# Mutating a nanobody against a BON domain-containing protein

The target is a BON domain-containing protein from Bacillota.

Target sequence: MALEEDVLKEFWGQVKADPDLAAQAITARFEGRVVYLSGTCATWDQVVRCGHIAGALPGVKGVINDLKTRG

Starting nanobody (VHH), numbered sequentially along the chain: QVQLVESGGGLVQPGGSLRLSCAASGSIFSLRSYGWYRQAPGKQRELVAHISSDGSTYYADSVKGRFTISRDNAKNTVYLQMNSLKPEDTAVYYCNEGLSYRDSRGRIILYPSDSWGQGTQVTVSS

A model of the two together, with the target as the first chain:
Amino acid sequence: MALEEDVLKEFWGQVKADPDLAAQAITARFEGRVVYLSGTCATWDQVVRCGHIAGALPGVKGVINDLKTRG
Amino acid sequence: QVQLVESGGGLVQPGGSLRLSCAASGSIFSLRSYGWYRQAPGKQRELVAHISSDGSTYYADSVKGRFTISRDNAKNTVYLQMNSLKPEDTAVYYCNEGLSYRDSRGRIILYPSDSWGQGTQVTVSS
């Protein structure tokens, strides 16, 4: 079973390594094997990429991607 | 614009059962995906169960085997059958319409709508 802080640390490691994502106002939490994403991104592509990063992490069974575009 | 009305909550003893209903209007129900979420006092909203337009389901580990999500396209209604209820199931339950995507490894990514109803209270107390 993956620890919450290990999953989120890996999520943030990948997000902060991508300059296009690192500047976005993203909030993430991990509970019950589900990652909950909220905040805003400049583009829909960024929203989708954050969801795929989260979904690929070990121990994650689902993602609630509530990120919004800033329009 | 989707409108969602939750009902069926109540007070029940541990081990009891309840069936929640979510009546949807304002969209083509058969093409849409729906999820049940819950929020206990002092906690953030969490996913409980989801049903896709093709009937595929997902359940949180904490409710798997006890809860069953279903849909009735003729009545534009989503149900959550809750059996073997525990005090930790106490929460306000919300349904939400959204988009879903399932990756090649079976992990689900949900995009909830911004529209949330008032929910229905479920209280499990001895």

All structures and binding changes here are computed predictions, not measurements.

## 1. Y101F

The Y101F variant comes out as detrimental to predicted binding. In the parent, CDR3 residue Tyr101 rests against the target's helical His52. Phenylalanine keeps the ring but drops the hydroxyl, and the model can no longer place the binder with confidence. The hydroxyl may therefore matter beside this polar histidine.

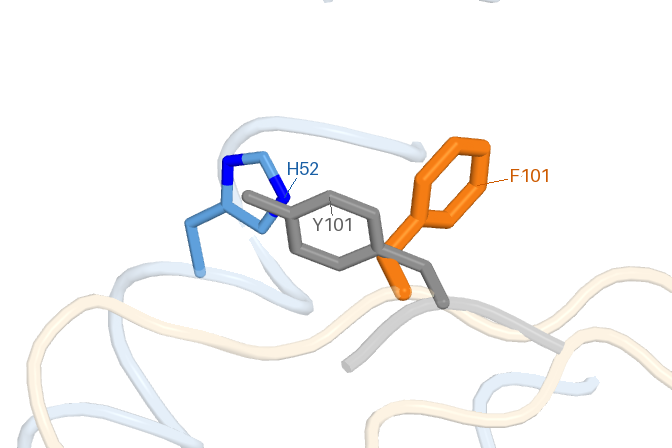
Y101F beside target His52, with the old side chain in gray, the new one in orange and target residues in blue. In every panel, a dashed line is a polar contact in that particular model; the description keeps to bonds found in a majority of the models.

## 2. Y111Q

The Y111Q substitution sharply reduces predicted affinity. Tyr111, also in CDR3, lies against target Trp44 on a helix and Asn65 on a strand. Glutamine yields no reliable docking, plausibly because a flexible amide cannot replace a broad ring next to tryptophan.

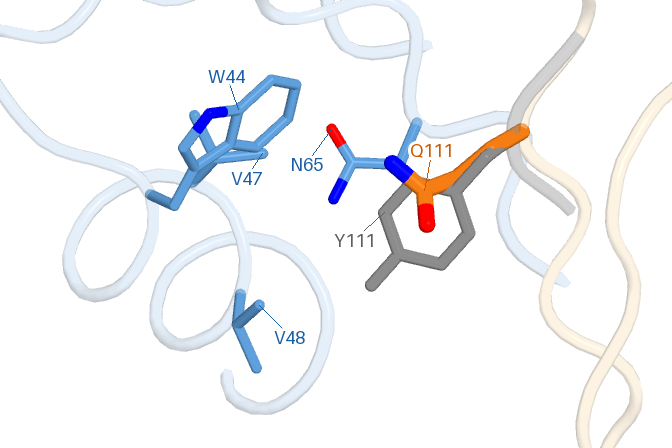
Y111Q with target Trp44, Val47, Val48 and Asn65.

## 3. R107K

With R107K, the binder is expected to grip the target about the same. Arg107 in CDR3 hydrogen-bonds to the backbone of target Gly55, Ala56, Leu57 and Val60, where a helix gives way to a loop. Lysine keeps the bonds to Gly55 and Val60 and leans on Val60 and Lys61, while binder Tyr101 loses His52. Arginine's full network seems dispensable, but with no gain the parent stands.

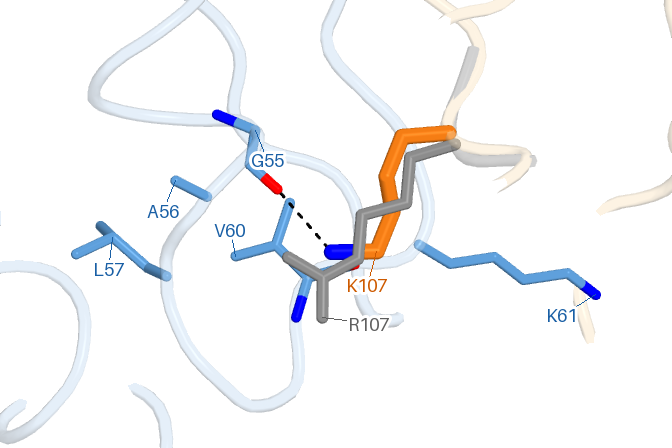
R107K with target Gly55, Ala56, Leu57, Val60 and Lys61.

## 4. R32Y

On this prediction, R32Y would make binding much stronger. Position 32 is in CDR1, and neither arginine nor tyrosine touches the target consistently, so the contacts don't explain the gain. An indirect effect on the binder's loop conformations is possible. This variant becomes the parent.

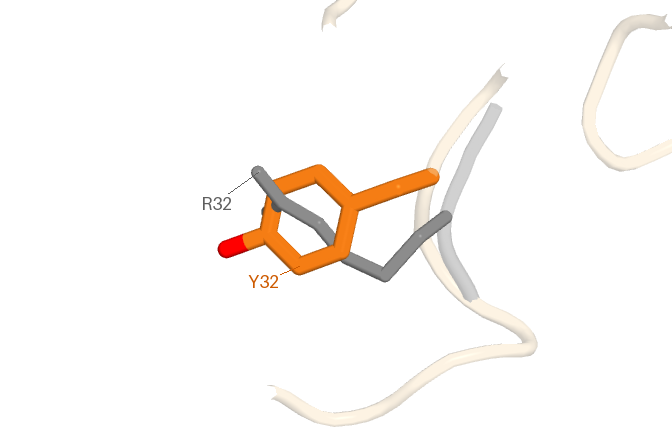
R32Y, with no target residue close enough to draw.

## 5. R105I

The R105I variant is predicted to be inconsequential. Arg105 in CDR3 only grazes target Ala56, and isoleucine makes no lasting contact. There is apparently little to lose at this edge of the interface, and the parent keeps arginine.

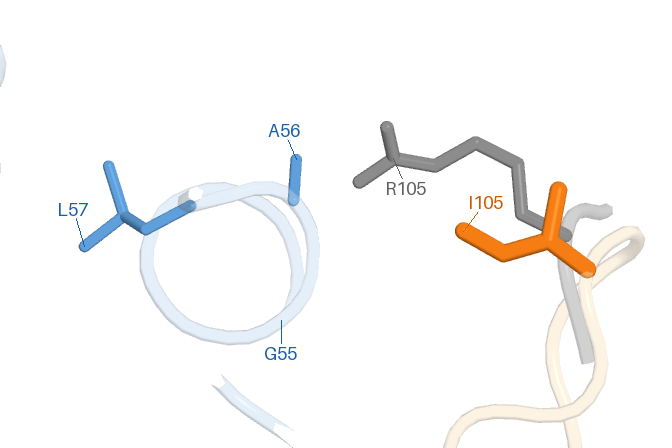
R105I near target Gly55, Ala56 and Leu57.

## 6. Y111N/P112H

The Y111N/P112H double substitution greatly reduces modelled affinity. It removes the ring beside target Trp44 and Asn65, along with the CDR3 proline that sits against target Ile64 and Asp66. No dependable binding pose remains. Losing Tyr111 could be enough, so the cost of replacing the rigid proline is unknown.

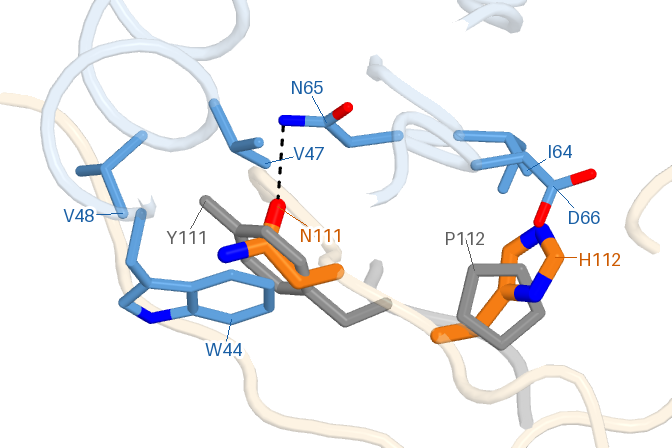
Y111N/P112H with target Trp44, Val47, Val48, Ile64, Asn65 and Asp66.

## 7. D103E

With D103E, the predicted grip is about the same. Asp103 in CDR3 has no persistent target contact, and the longer glutamate just brushes target Gly55 and Ala56. That small, nonpolar helix surface offers a carboxylate no charged partner, which may be why the extra reach buys nothing. The mutation is not kept.

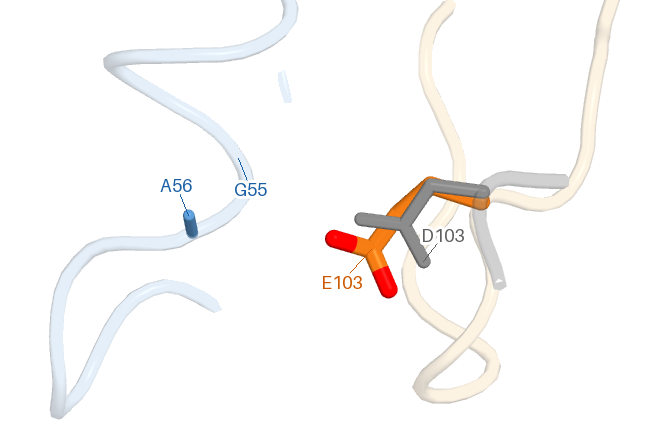
D103E beside target Gly55 and Ala56.

## 8. I109R/Y111S

By this prediction, I109R/Y111S would make binding far weaker. In the parent, CDR3 residue Ile109 nestles between target His52 and Val63, while Tyr111 covers Trp44 and Asn65. The variant cannot be docked confidently. Putting a charge into a largely nonpolar spot and shrinking the ring to serine could both hurt, and their effects can't be separated.

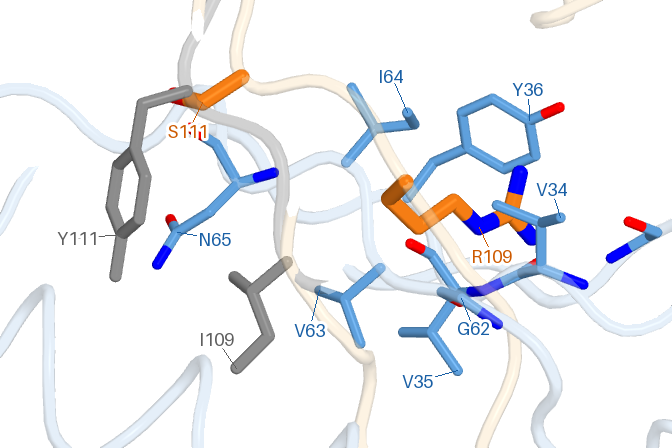
I109R/Y111S laid onto the parent's pose, with target Glu31, Val34, Val35, Tyr36 and Gly62 through Asn65.

## 9. Y111H

The Y111H variant is computed to be strongly detrimental. Histidine still meets target Trp44 and Asn65 and even adds a hydrogen bond to the Asn65 backbone, but binder Ile109 loses target His52. My reading is that a smaller, more polar ring fills this site poorly, and the new bond doesn't compensate.

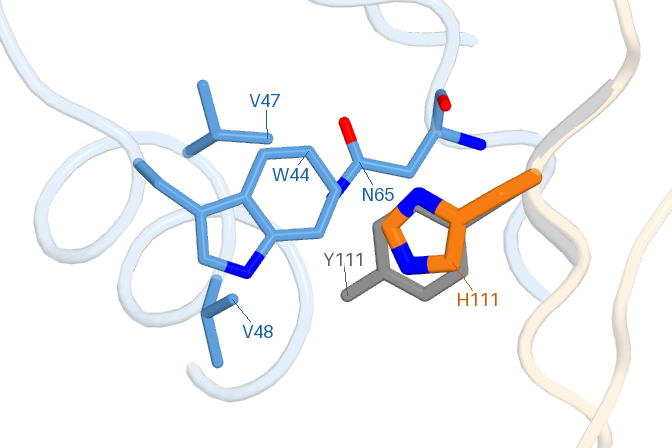
Y111H with target Trp44, Val47, Val48 and Asn65.

## 10. D103L

The D103L substitution greatly enhances predicted affinity. Where aspartate made no regular contact, leucine settles against target Gly55, and binder Ile109 gains a contact with Gly51. Glycines leave a flat patch on a helix that a nonpolar side chain can cover. Since glutamate reached this patch without benefit, hydrophobic character probably matters more than length. The parent is now R32Y/D103L.

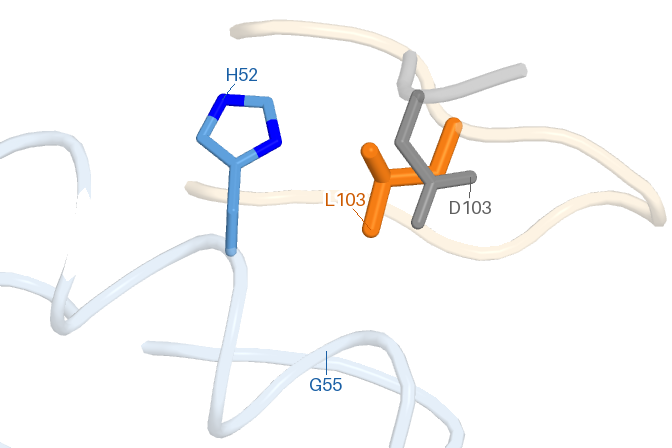
D103L with target His52 and Gly55.

## 11. R107Y

With R107Y, the binder is modelled to grip the target much worse. In the current parent, Arg107 hydrogen-bonds to the target's Gly55 backbone and lies along Lys61. Tyrosine touches both but loses the bond. Elsewhere, binder Tyr101 and Ile109 come off target His52, and Leu103 comes off Gly55. The bulky, rigid ring may be prying CDR3 away from the helix, where the flexible lysine was tolerated.

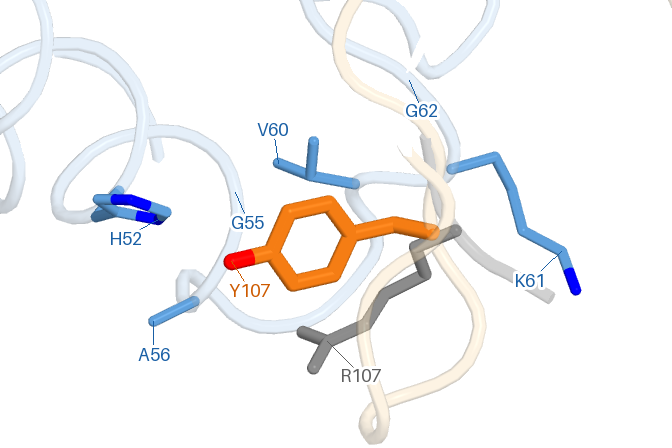
R107Y with target His52, Gly55, Ala56, Val60, Lys61 and Gly62.

## 12. Y111E

On this prediction, Y111E would weaken binding a great deal. The tyrosine's contacts with target Trp44 and Asn65 give way to an uncertain pose. Glutamate has glutamine's lack of a ring and adds a charge, which is likely a poor match for a tryptophan surface.

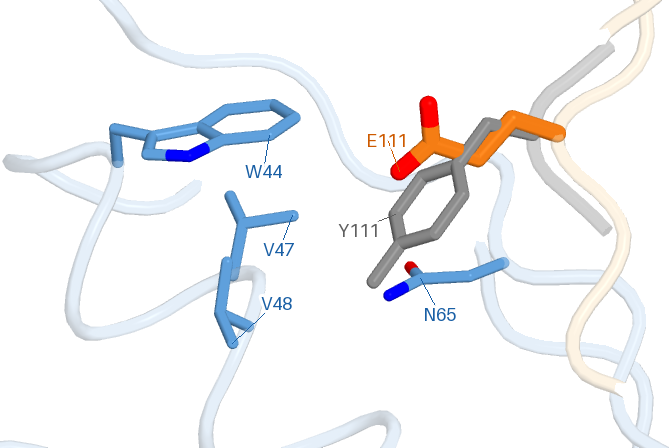
Y111E with target Trp44, Val47, Val48 and Asn65.

## 13. Y101G/P112Y

The Y101G/P112Y variant is predicted to be highly detrimental. Glycine removes the side chain that meets target His52, and tyrosine replaces the compact proline against target Ile64 and Asp66. The model finds no convincing placement. Both changes could loosen CDR3, but neither can be blamed individually.

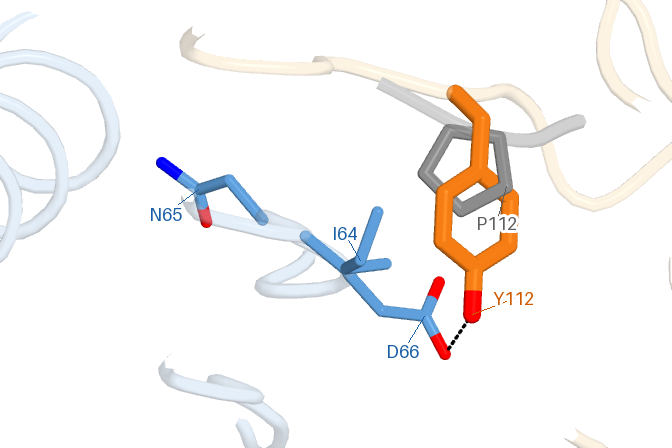
The P112Y mutation with target Ile64, Asn65 and Asp66.

## 14. Y111F

The Y111F substitution reduces predicted affinity, though less severely than the other replacements at this position. Phenylalanine preserves the contacts with target Trp44 and Asn65, and binder Tyr101 gains a hydrogen bond to His52. The six-membered ring thus seems to do much of the work. The remaining loss points to the hydroxyl, although the contacts don't show what it contributes.

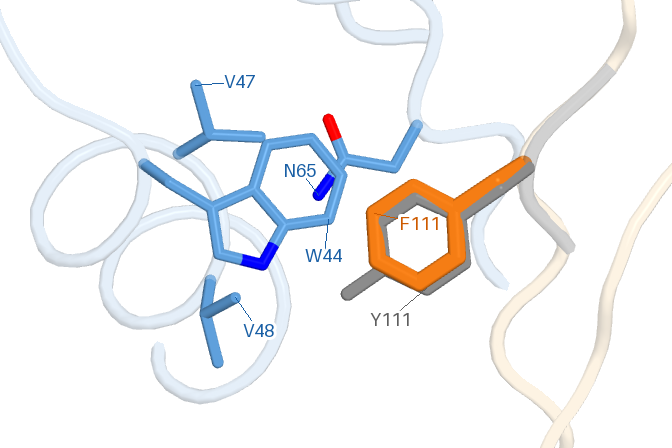
Y111F with target Trp44, Val47, Val48 and Asn65.

## 15. D114G

With D114G, the expected grip is far worse. Asp114 in CDR3 forms a salt bridge with target Lys68 while sitting near the like-charged Asp66. Glycine hardly reaches Lys68. The bridge appears to be worth more than any relief from repulsion, and glycine's flexibility may add to the cost.

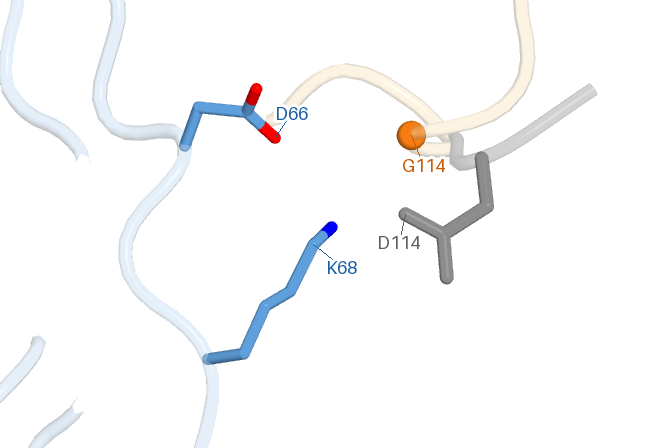
D114G with target Asp66 and Lys68.

## 16. I109V/Y111H

According to the model, I109V/Y111H would make binding much weaker. Ile109 spans target Gly51, His52 and Val63, whereas the shorter valine reaches only Val63. His111 keeps Asn65 but misses Trp44. New contacts from binder Leu103 to His52 and from Arg107 to the Ala56 backbone don't make up for this. Y111H was already very costly alone, so valine's share is unclear.

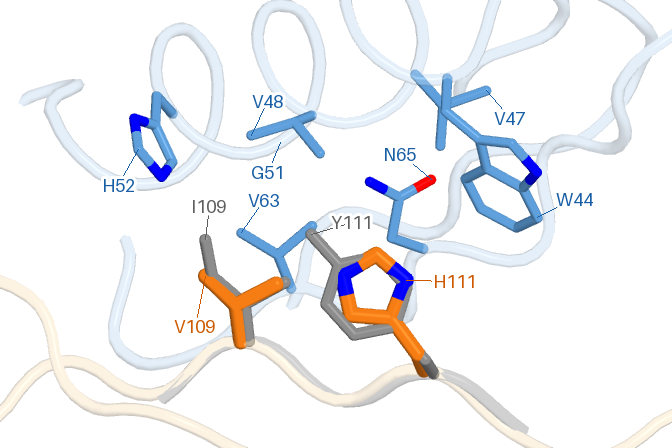
I109V/Y111H with target Trp44, Val47, Val48, Gly51, His52, Val63 and Asn65.

## 17. Y59D/I109V

The Y59D/I109V variant comes out as detrimental in the prediction. Tyr59 in CDR2 has no stable target contact, while Asp59 makes a backbone hydrogen bond with target Lys61. Binder Tyr111 also gains a bond to Asn65. Val109, however, again keeps Val63 and gives up Gly51 and His52. That lost packing may contribute, but Y59D could be responsible too.

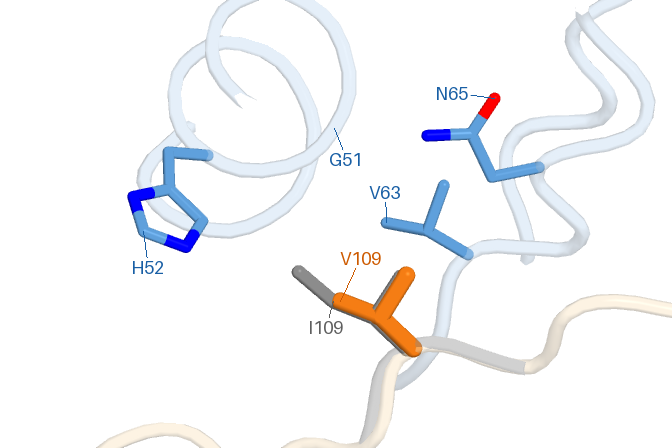
The I109V mutation with target Gly51, His52, Val63 and Asn65.

## 18. Y32L

The Y32L substitution lowers computed affinity. Neither residue at this CDR1 position engages the target consistently, so the contacts again offer no explanation. Tyrosine beats both arginine and leucine, suggesting that its benefit involves more than removing a charge.

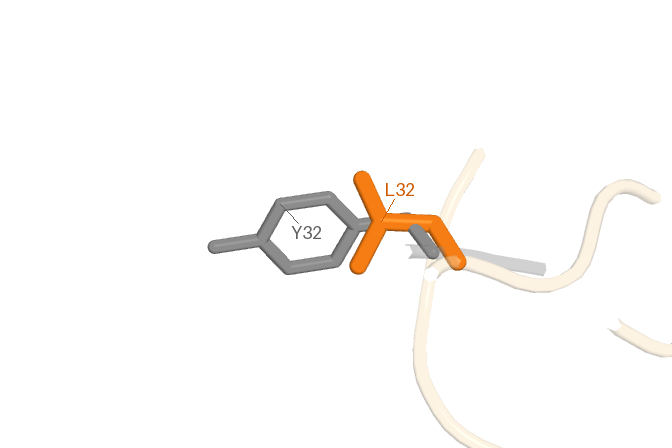
Y32L, with no target residue near enough to show.

## 19. R107V/L110I

With R107V/L110I, the binder is predicted to grip the target better. Val107 gives up arginine's hydrogen bond to target Gly55 and fits against Gly55, Val60, Lys61 and Gly62. Ile110, like leucine, pairs its backbone with target Val63 and Asn65 and rests its side chain on Ile64. Binder Arg105 now bonds to the Gly55 backbone and Tyr101 to His52, although Ile109 loses Gly51 and His52.

Compact valine may fit where tyrosine crowded the site, and both new residues are beta-branched, which generally favors a strand conformation. Neither was tested alone, so the credit is shared, and both are carried forward.

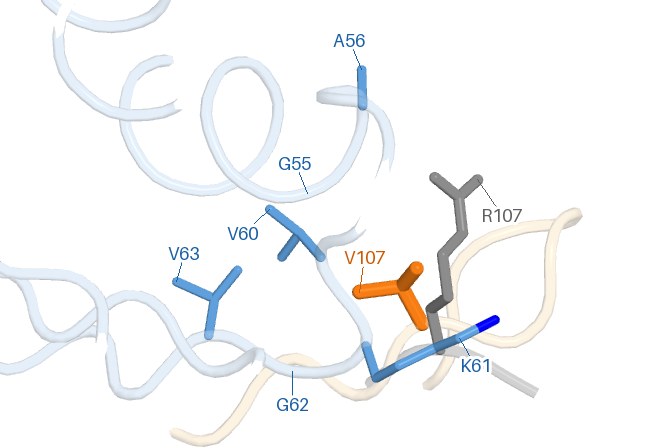
The R107V mutation with target Gly55, Ala56, Val60, Lys61, Gly62 and Val63.

## The best design

The best variant is R32Y/D103L/R107V/L110I. It has a confidently modelled interface and is predicted to bind far better than the starting nanobody.

Final sequence: QVQLVESGGGLVQPGGSLRLSCAASGSIFSLYSYGWYRQAPGKQRELVAHISSDGSTYYADSVKGRFTISRDNAKNTVYLQMNSLKPEDTAVYYCNEGLSYRLSRGVIIIYPSDSWGQGTQVTVSS

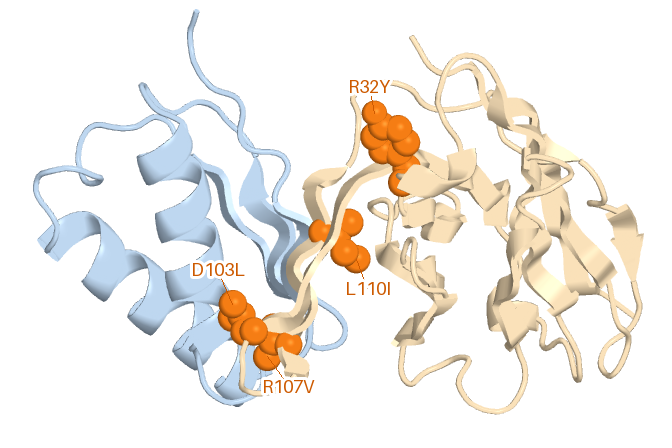
The final complex, with the target in pale blue, the binder in pale orange and the mutated side chains as orange spheres.

## What this target wants from a binder

The predictions favor a CDR3 that runs along the target's strand, with the backbones of binder residues 108 and 110 bonding to the stretch from Lys61 to Asn65. Nonpolar side chains support that pairing: Ile109 on target Val63, and Ile110 and Pro112 on target Ile64. The framework also covers Ile64, using Tyr37 and Leu47, and its Asp61 pairs with target Arg33, though these positions were never varied.

The clearest predicted preference is for tyrosine at binder position 111, against target Trp44 and Asn65. The model also favors Tyr101 beside target His52, an acid at 114 for target Lys68, and a hydrophobic residue such as Leu103 over target Gly55. Position 107 accepts a flexible basic side chain or, alongside Ile110, a compact valine. Position 105 seems tolerant, and Tyr32 helps for reasons the contacts don't reveal.

The predictions argue against small or polar replacements at 111, a bulky ring at 107, and removing the hydroxyl at 101 or the acid at 114. Changes at 109 and 112 also fared poorly, but only in double mutants. An added hydrogen bond is no guarantee of a gain, since several variants acquire one and are still predicted to bind worse.